User: The target is the bacterial His-Xaa-Ser system protein HxsD: MADEQQPDLRLEFDESIHNVDAIKRAAYAMMKRAVCNIRMVDGVLVCELTAASDEPLEGLARDFRREVLDQDLRLSIEAQTEPLRNLVLGLAFSRVGQNGEVH

The starting antibody Fv: VH: QVQLQQPGTELVNPGASLKMSCKTSGYLFTSYPMHWVKQTPGQGLEWIGAIDPEDGETSYSQKFKGKATLTTDTSSSTAYMQLSSLTSEDSAVYYCARDDIPSLDYWGQGTSVTVSS VL: QIVLTQSPSSLAVSVGEKVTLSCKSSQSFPENSIFGLLIAWYQQKSGRSPKLLLHWADDRYSGVPDRFTGSGSGTDFTLTISSVKAEDLAVYYCQQQTPDGATFGGGTKLEIK

Predicted structure:
């Protein structure tokens, strides 16, 4: 008897828009709420979720998608910090008595 | 460049409390949880706990509940660990380390704590 | 509750040899779950802080030489150094981390003959 479990949710993410690392981080953040399996099918990242409890699946799906977006933003901020740090170092070397500081 | 700065050494009396710092720079402090790790000679690395600076939420190894208290000061981008009721068994190096989920990508240089009379 | 068991506890090899270090986790996750990849590896040289080598079992961290590779999933993980250099003298730790906490393995000391 094949005992392969069907997931409770199947969520798809376009690889050209989403980073697989963001999806893995989202799954990690939600580990207590769902088990996640990720597959690549023709440029689409397919996330199969199995809920850890009897919570409403619509809420789980919404929260997972939000978490993916939050992790995408975090990764985007990391990618930007190196240029910002280089800019700050450049300003420190080029000025005395600094003015016009951002925040 | 990401940096985590810790005091190099602390010499303390038995029974005292010690609050040690981990001052960070080069990244957005509130975006990364901070972990604390103990290392004694011959025992390797031992996880103490973690704190999320965004909301102050903490988790602790069972061994360190009641011994360690983790806090942050977001205005100074600094994480703190307080150790209470110090004994000679608390003599160790204590690291802070940044959590780049799910791993510790930047580490402080460690604070060497010696508990003696 | 997670226990990571590393083996061997120490070994000595010559420069250029291939080494494989083992890490076994007491935590089992459902088959095909990405959580079966939650292992990081650290290198610690004497007198220094640990340095992240790999995370997600086989993802090499930025700046880490390609002679360091990871493999495994579920409960059995390995770190392989394809051609050991003298500078690889260190203790190697595996780590597993979840939102509830982390644990380290006991370490493997790699010595160079």

Where do they meet?

Model: The site includes helical stretches from Lys24 to Lys32 and Arg74 to Thr81, and a strand from Ala34 to Ile38. Target residues carry no prefix, H: and L: mark the antibody's heavy and light chains, and numbering is sequential along each chain. All structures and effects here are predictions, with no binding measured.

User: In what direction, if any, would L:p.Phe29Gln with L:p.Phe35Ile move binding?

Model: Downward, as predicted. In CDR-L1, L:Phe29 rests on Met31, and L:Phe35 covers Ala27, Met31 and Val35. Neither replacement holds a steady contact. New backbone hydrogen bonds to Asn37 and Ile38 apparently cannot make up for uncovering this hydrophobic patch.

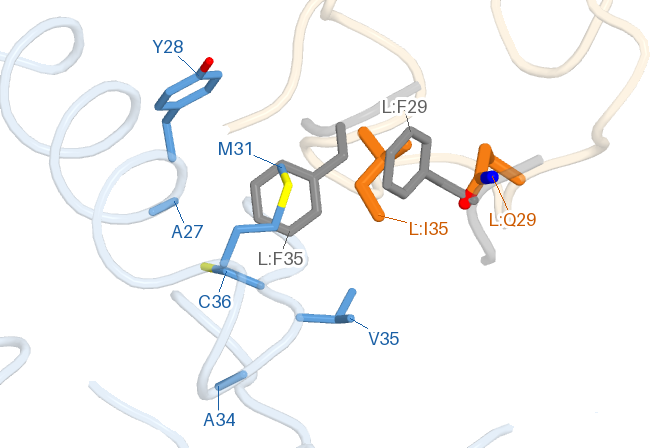
L:p.Phe29Gln and L:p.Phe35Ile near Ala27, Met31 and Val35, with old side chains gray, new ones orange and target residues blue. These views use one predicted model apiece and draw its polar contacts as dashes; the discussion ignores those that don't recur across predictions.

User: Is predicted binding worse or better with L:p.Pro30Arg and L:p.Ser33Gly?

Model: Much worse. L:Pro30 lies against Val35, and L:Ser33 grazes Val35 and Cys36, but the variant cannot be placed reliably. Removing proline and adding glycine could both loosen CDR-L1.

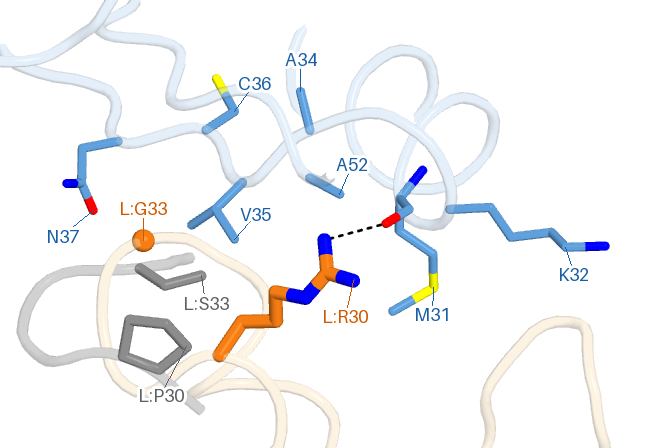
L:p.Pro30Arg and L:p.Ser33Gly near Val35 and Cys36.

User: Where does L:p.Trp56Thr with L:p.Thr98Asn land relative to the best design so far?

Model: Far below it in the predictions, with no dependable binding mode. L:Trp56 in CDR-L2 lies against Lys24, while L:Thr98 in CDR-L3 touches Met31 and hydrogen-bonds through its backbone to Tyr28. Both substitutions remove nonpolar surface, and either could be responsible.

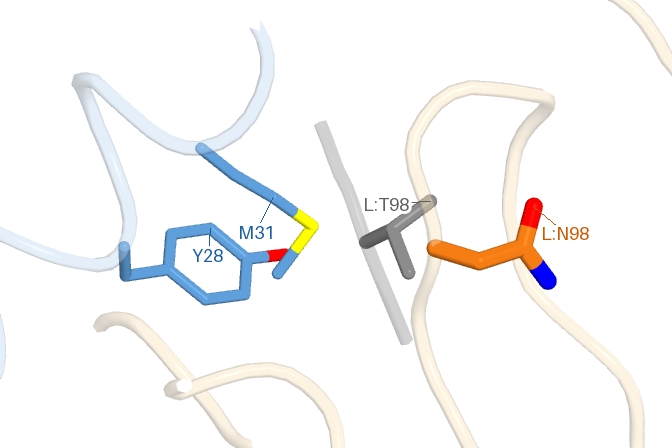
L:p.Thr98Asn near Tyr28 and Met31, with the variant overlaid on the earlier design's pose.

User: Is H:p.Thr30Leu with H:p.Ser31Leu predicted to be an improvement?

Model: Yes, and this variant becomes the best design so far. In CDR-H1, H:Leu30 reaches Phe93, where threonine has no lasting contact. H:Leu31 keeps serine's backbone hydrogen bond to Arg74 and adds packing against Ile77. Both plausibly help by burying hydrophobic surface.

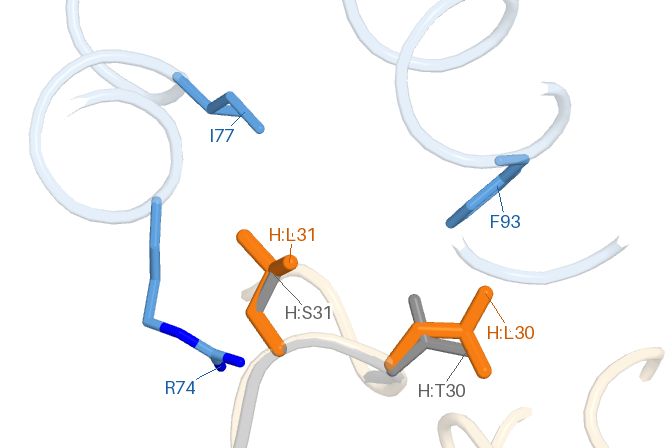
H:p.Thr30Leu and H:p.Ser31Leu near Arg74, Ile77 and Phe93, with the old binder overlaid on the new pose.

User: Which way would L:p.Asn32Arg with L:p.Phe35Leu move binding?

Model: Downward in the prediction. L:Arg32 touches Asn37 but loses asparagine's backbone hydrogen bond to it and brings positive charge near Arg39. L:Leu35 reaches only Met31, whereas phenylalanine in this design also spans Ala27, Tyr28 and Val35. Repulsion and reduced coverage may both contribute.

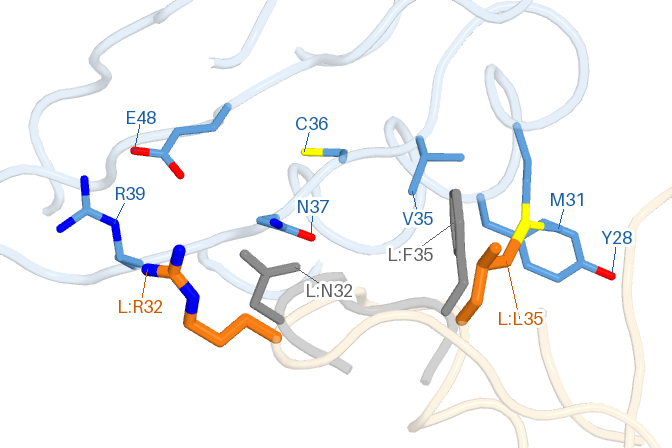
L:p.Asn32Arg and L:p.Phe35Leu near Met31, Val35, Asn37 and Arg39.

User: Is binding expected to be worse or better with H:p.Leu30Val and L:p.Trp56Arg?

Model: Far worse, and the variant finds no convincing placement. Valine is shorter than the leucine touching Phe93, and arginine puts a positive charge where tryptophan meets Lys24. Both variants replacing L:Trp56 lose a reliable pose, which suggests the ring matters, though each carries another substitution.

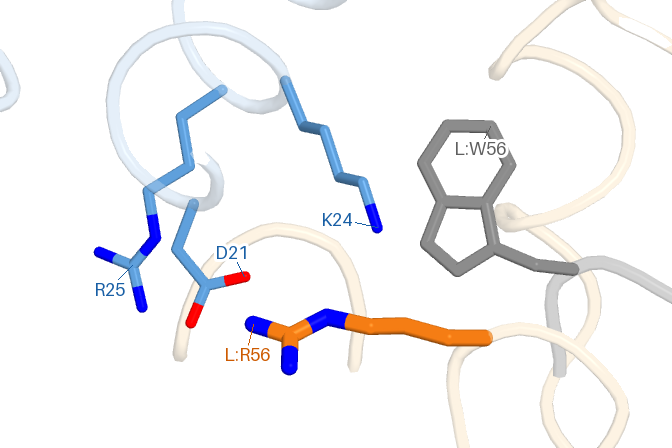
L:p.Trp56Arg near Asp21, Lys24 and Arg25.

User: Where does H:p.Leu31Lys with L:p.Phe35Tyr land against the best design so far?

Model: Below it, as modelled. H:Lys31 retains the backbone bond to Arg74 but loses Ile77. L:Tyr35 keeps Met31 and Val35 but leaves Ala27 and Tyr28, perhaps because its hydroxyl suits this nonpolar patch poorly. The antibody also shifts, gaining a salt bridge from H:Glu57 to Lys32 and losing one from H:Glu54 to Arg74, so the cause is hard to localize.

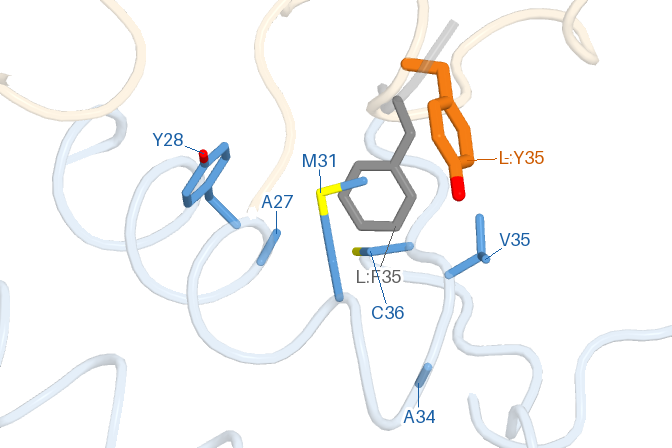
L:p.Phe35Tyr near Ala27, Tyr28, Met31 and Val35.

User: Does H:p.Tyr27Leu with H:p.Leu31Asp improve predicted binding?

Model: No, it is a step backward. Neither residue at H:27 steadily touches the target. H:Asp31 only brushes Arg74, giving up leucine's backbone bond and its contact with Ile77, and the H:Glu54 salt bridge disappears too. An acid near an arginine does not guarantee pairing, and nonpolar packing seems more useful here.

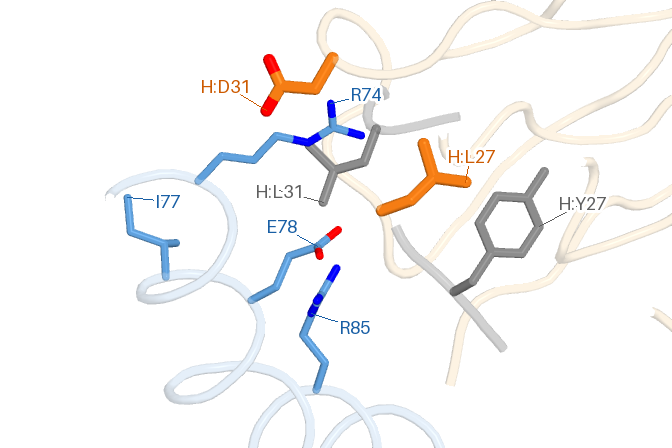
H:p.Tyr27Leu and H:p.Leu31Asp near Arg74, Ile77 and Glu78.

User: In what direction would H:p.Tyr32His with L:p.Gly36Ala move predicted binding?

Model: Upward, making this the best design so far. H:Tyr32 engages Glu78 in the starting design but no longer does so steadily in the one carrying the leucines. The smaller H:His32 packs against Glu78 and hydrogen-bonds to it, while H:Leu31 gains contact with Glu78 and H:Ile101 with Arg25. Neither residue at L:36 has a steady contact, although alanine might stiffen the loop.

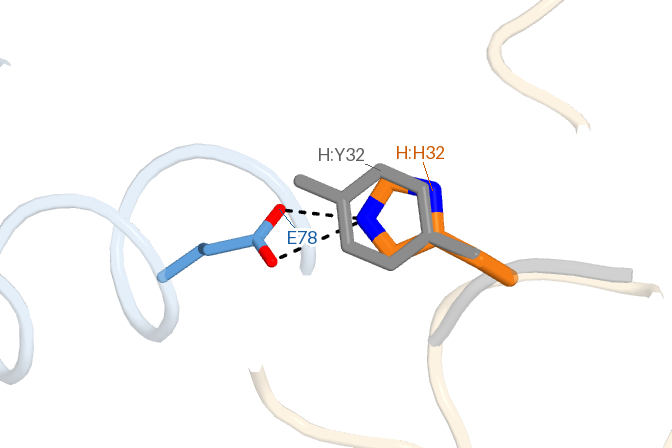
H:p.Tyr32His beside Glu78, with the old binder overlaid on the new pose.

User: Is binding worse or better with H:p.Thr58Ile and L:p.Phe29Tyr?

Model: Predicted to be better, so both carry forward into the best design so far. H:58 in CDR-H2 makes no lasting contact before or after, and L:Tyr29 rests on Met31 as phenylalanine does. Elsewhere, L:Ser33 gains a hydrogen bond to the Cys36 backbone, and H:Leu31 recovers its backbone bond to Arg74. The substituted residues' own contacts do not explain the gain.

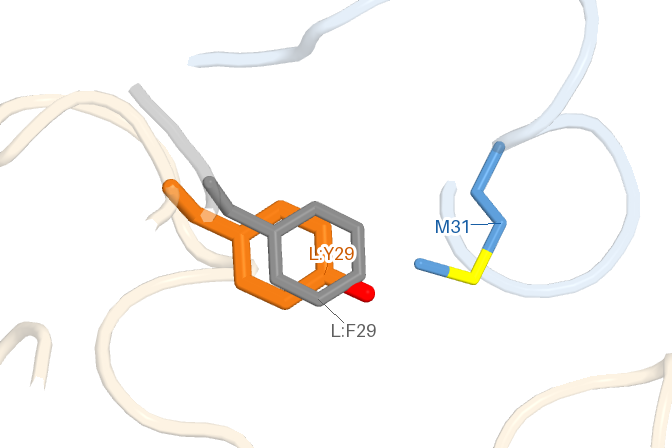
L:p.Phe29Tyr beside Met31.

User: Where does H:p.Leu28Asn with L:p.Phe35Ile land relative to that design?

Model: Far below it, by prediction. H:Leu28 only skims Ile77, Glu78 and Thr81, and asparagine skims just Glu78. L:Ile35 keeps Met31 but loses Ala27 and Val35, and the bond from L:Ser33 to Cys36 goes too. As with leucine and tyrosine at L:35, less of the patch is covered, the likelier source of the loss.

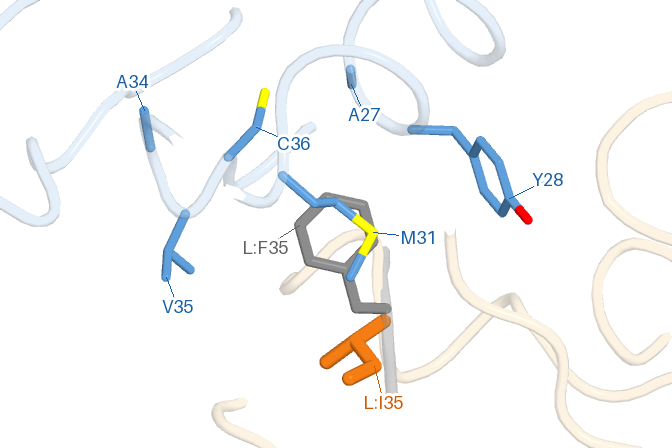
L:p.Phe35Ile near Ala27, Met31 and Val35.

User: Is L:p.Ser33Tyr with L:p.Leu38Trp predicted to be an improvement?

Model: No, a large step backward. L:Tyr33 trades serine's bond to Cys36 for packing on Val35, while L:Trp38 touches Tyr28 and Met31 as leucine does. L:Ile34 loses its backbone pairing with Cys36, and both it and L:Phe35 leave Ala27. The added bulk probably pries the loop away.

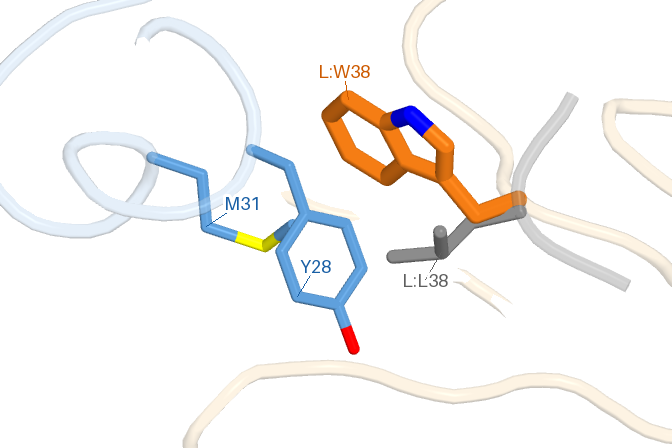
L:p.Leu38Trp near Tyr28 and Met31.

User: Which way would H:p.Pro102Gln with L:p.Tyr29Ser move binding?

Model: Sharply downward, as computed. In CDR-H3, glutamine preserves proline's contact with Tyr28, but L:Ser29 lets go of Met31. The antibody shifts, separating L:Ser33 from Cys36 and L:Ile34 from Lys24. Like glutamine at L:29 earlier, serine suggests a ring is needed there, though losing proline's rigidity may also count.

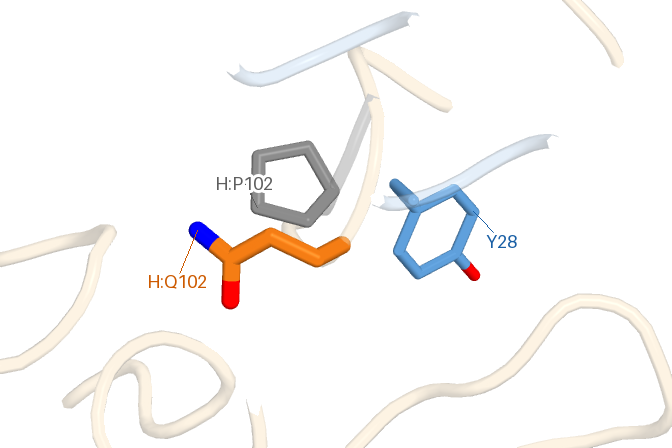
H:p.Pro102Gln beside Tyr28.

User: Is predicted binding worse or better with L:p.Thr98Lys and L:p.Pro99Val?

Model: Worse. L:Lys98 keeps threonine's contacts with Tyr28 and Met31, and L:Val99 keeps proline's while adding Ala29. However, L:Gln97 loses its side-chain hydrogen bond to Tyr28, and L:Leu38 leaves Met31. The original pair may shape CDR-L3 so that nearby residues fit.

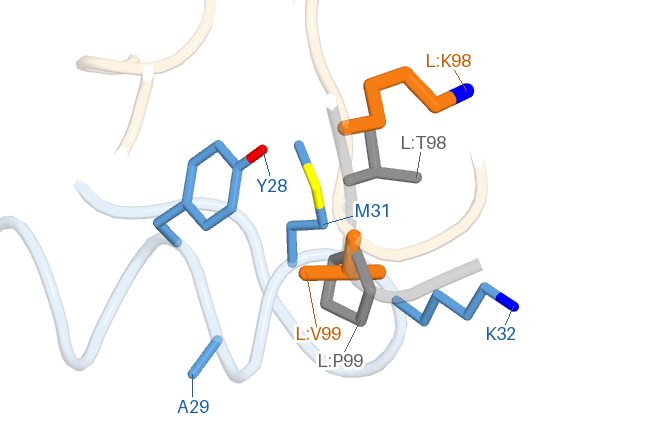
L:p.Thr98Lys and L:p.Pro99Val near Tyr28, Ala29 and Met31.

User: Where does L:p.Ser33Asn with L:p.Pro99Leu land against the best design so far?

Model: Far below it in the model. L:Asn33 hydrogen-bonds to Asn37 instead of Cys36, and L:Leu99 keeps Met31 but exchanges Tyr28 for Lys32. As the antibody shifts, H:Pro102 leaves Tyr28, L:Tyr29 leaves Met31 and L:Ile34 leaves Ile38. New polar bonds again seem a poor trade for central packing.

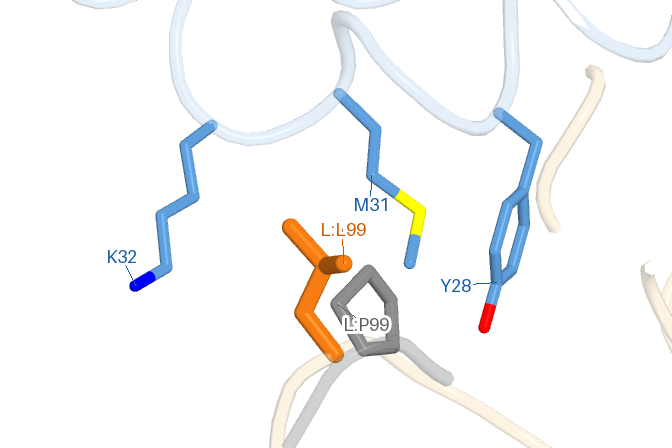
L:p.Pro99Leu near Tyr28, Met31 and Lys32, with the old binder overlaid on the new pose.

User: Which design is best overall?

Model: The one combining H:p.Thr30Leu, H:p.Ser31Leu, H:p.Tyr32His, H:p.Thr58Ile, L:p.Phe29Tyr and L:p.Gly36Ala. It is predicted to bind far better than the start, with a confidently modelled interface.

Its sequence: VH: QVQLQQPGTELVNPGASLKMSCKTSGYLFLLHPMHWVKQTPGQGLEWIGAIDPEDGEISYSQKFKGKATLTTDTSSSTAYMQLSSLTSEDSAVYYCARDDIPSLDYWGQGTSVTVSS VL: QIVLTQSPSSLAVSVGEKVTLSCKSSQSYPENSIFALLIAWYQQKSGRSPKLLLHWADDRYSGVPDRFTGSGSGTDFTLTISSVKAEDLAVYYCQQQTPDGATFGGGTKLEIK

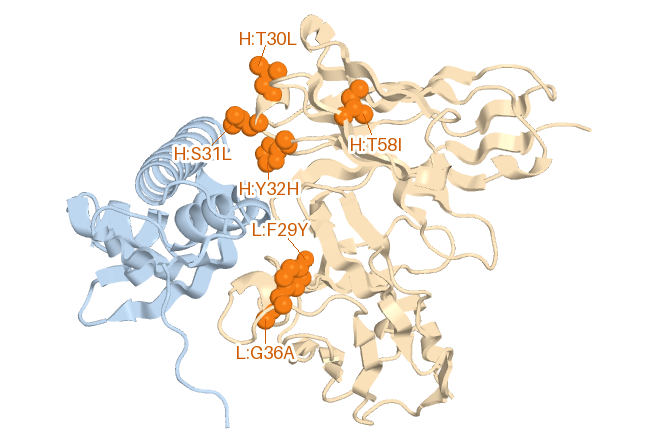
The final complex, with the target pale blue, the binder pale orange and side chains that differ from the start as orange spheres.

User: What does this target want from a binder?

Model: The predictions favor close nonpolar coverage of Ala27, Tyr28, Met31 and Val35. That means an aromatic ring at L:29, phenylalanine at L:35, leucine at L:38, H:Ile101, and prolines at L:30, L:99 and H:102. They also favor L:Trp56 against Lys24, L:Gln97 and L:Thr98 bonding to Tyr28, and a small L:Ser33 beside L:Ile34, both bonding to the Cys36 backbone.

At Arg74 and Glu78, they favor a hydrophobic H:Leu31 and a hydrogen-bonding H:His32. Acidic H:Glu54, H:Asp100 and L:Asp100 pair with Arg74, Arg25 and Lys32, respectively.

They disfavor charge at H:31, positive charge near Lys24 or Arg39, extra bulk at L:33 and L:38, and trading central packing for peripheral hydrogen bonds. Because substitutions come in pairs, each single-position preference remains an inference.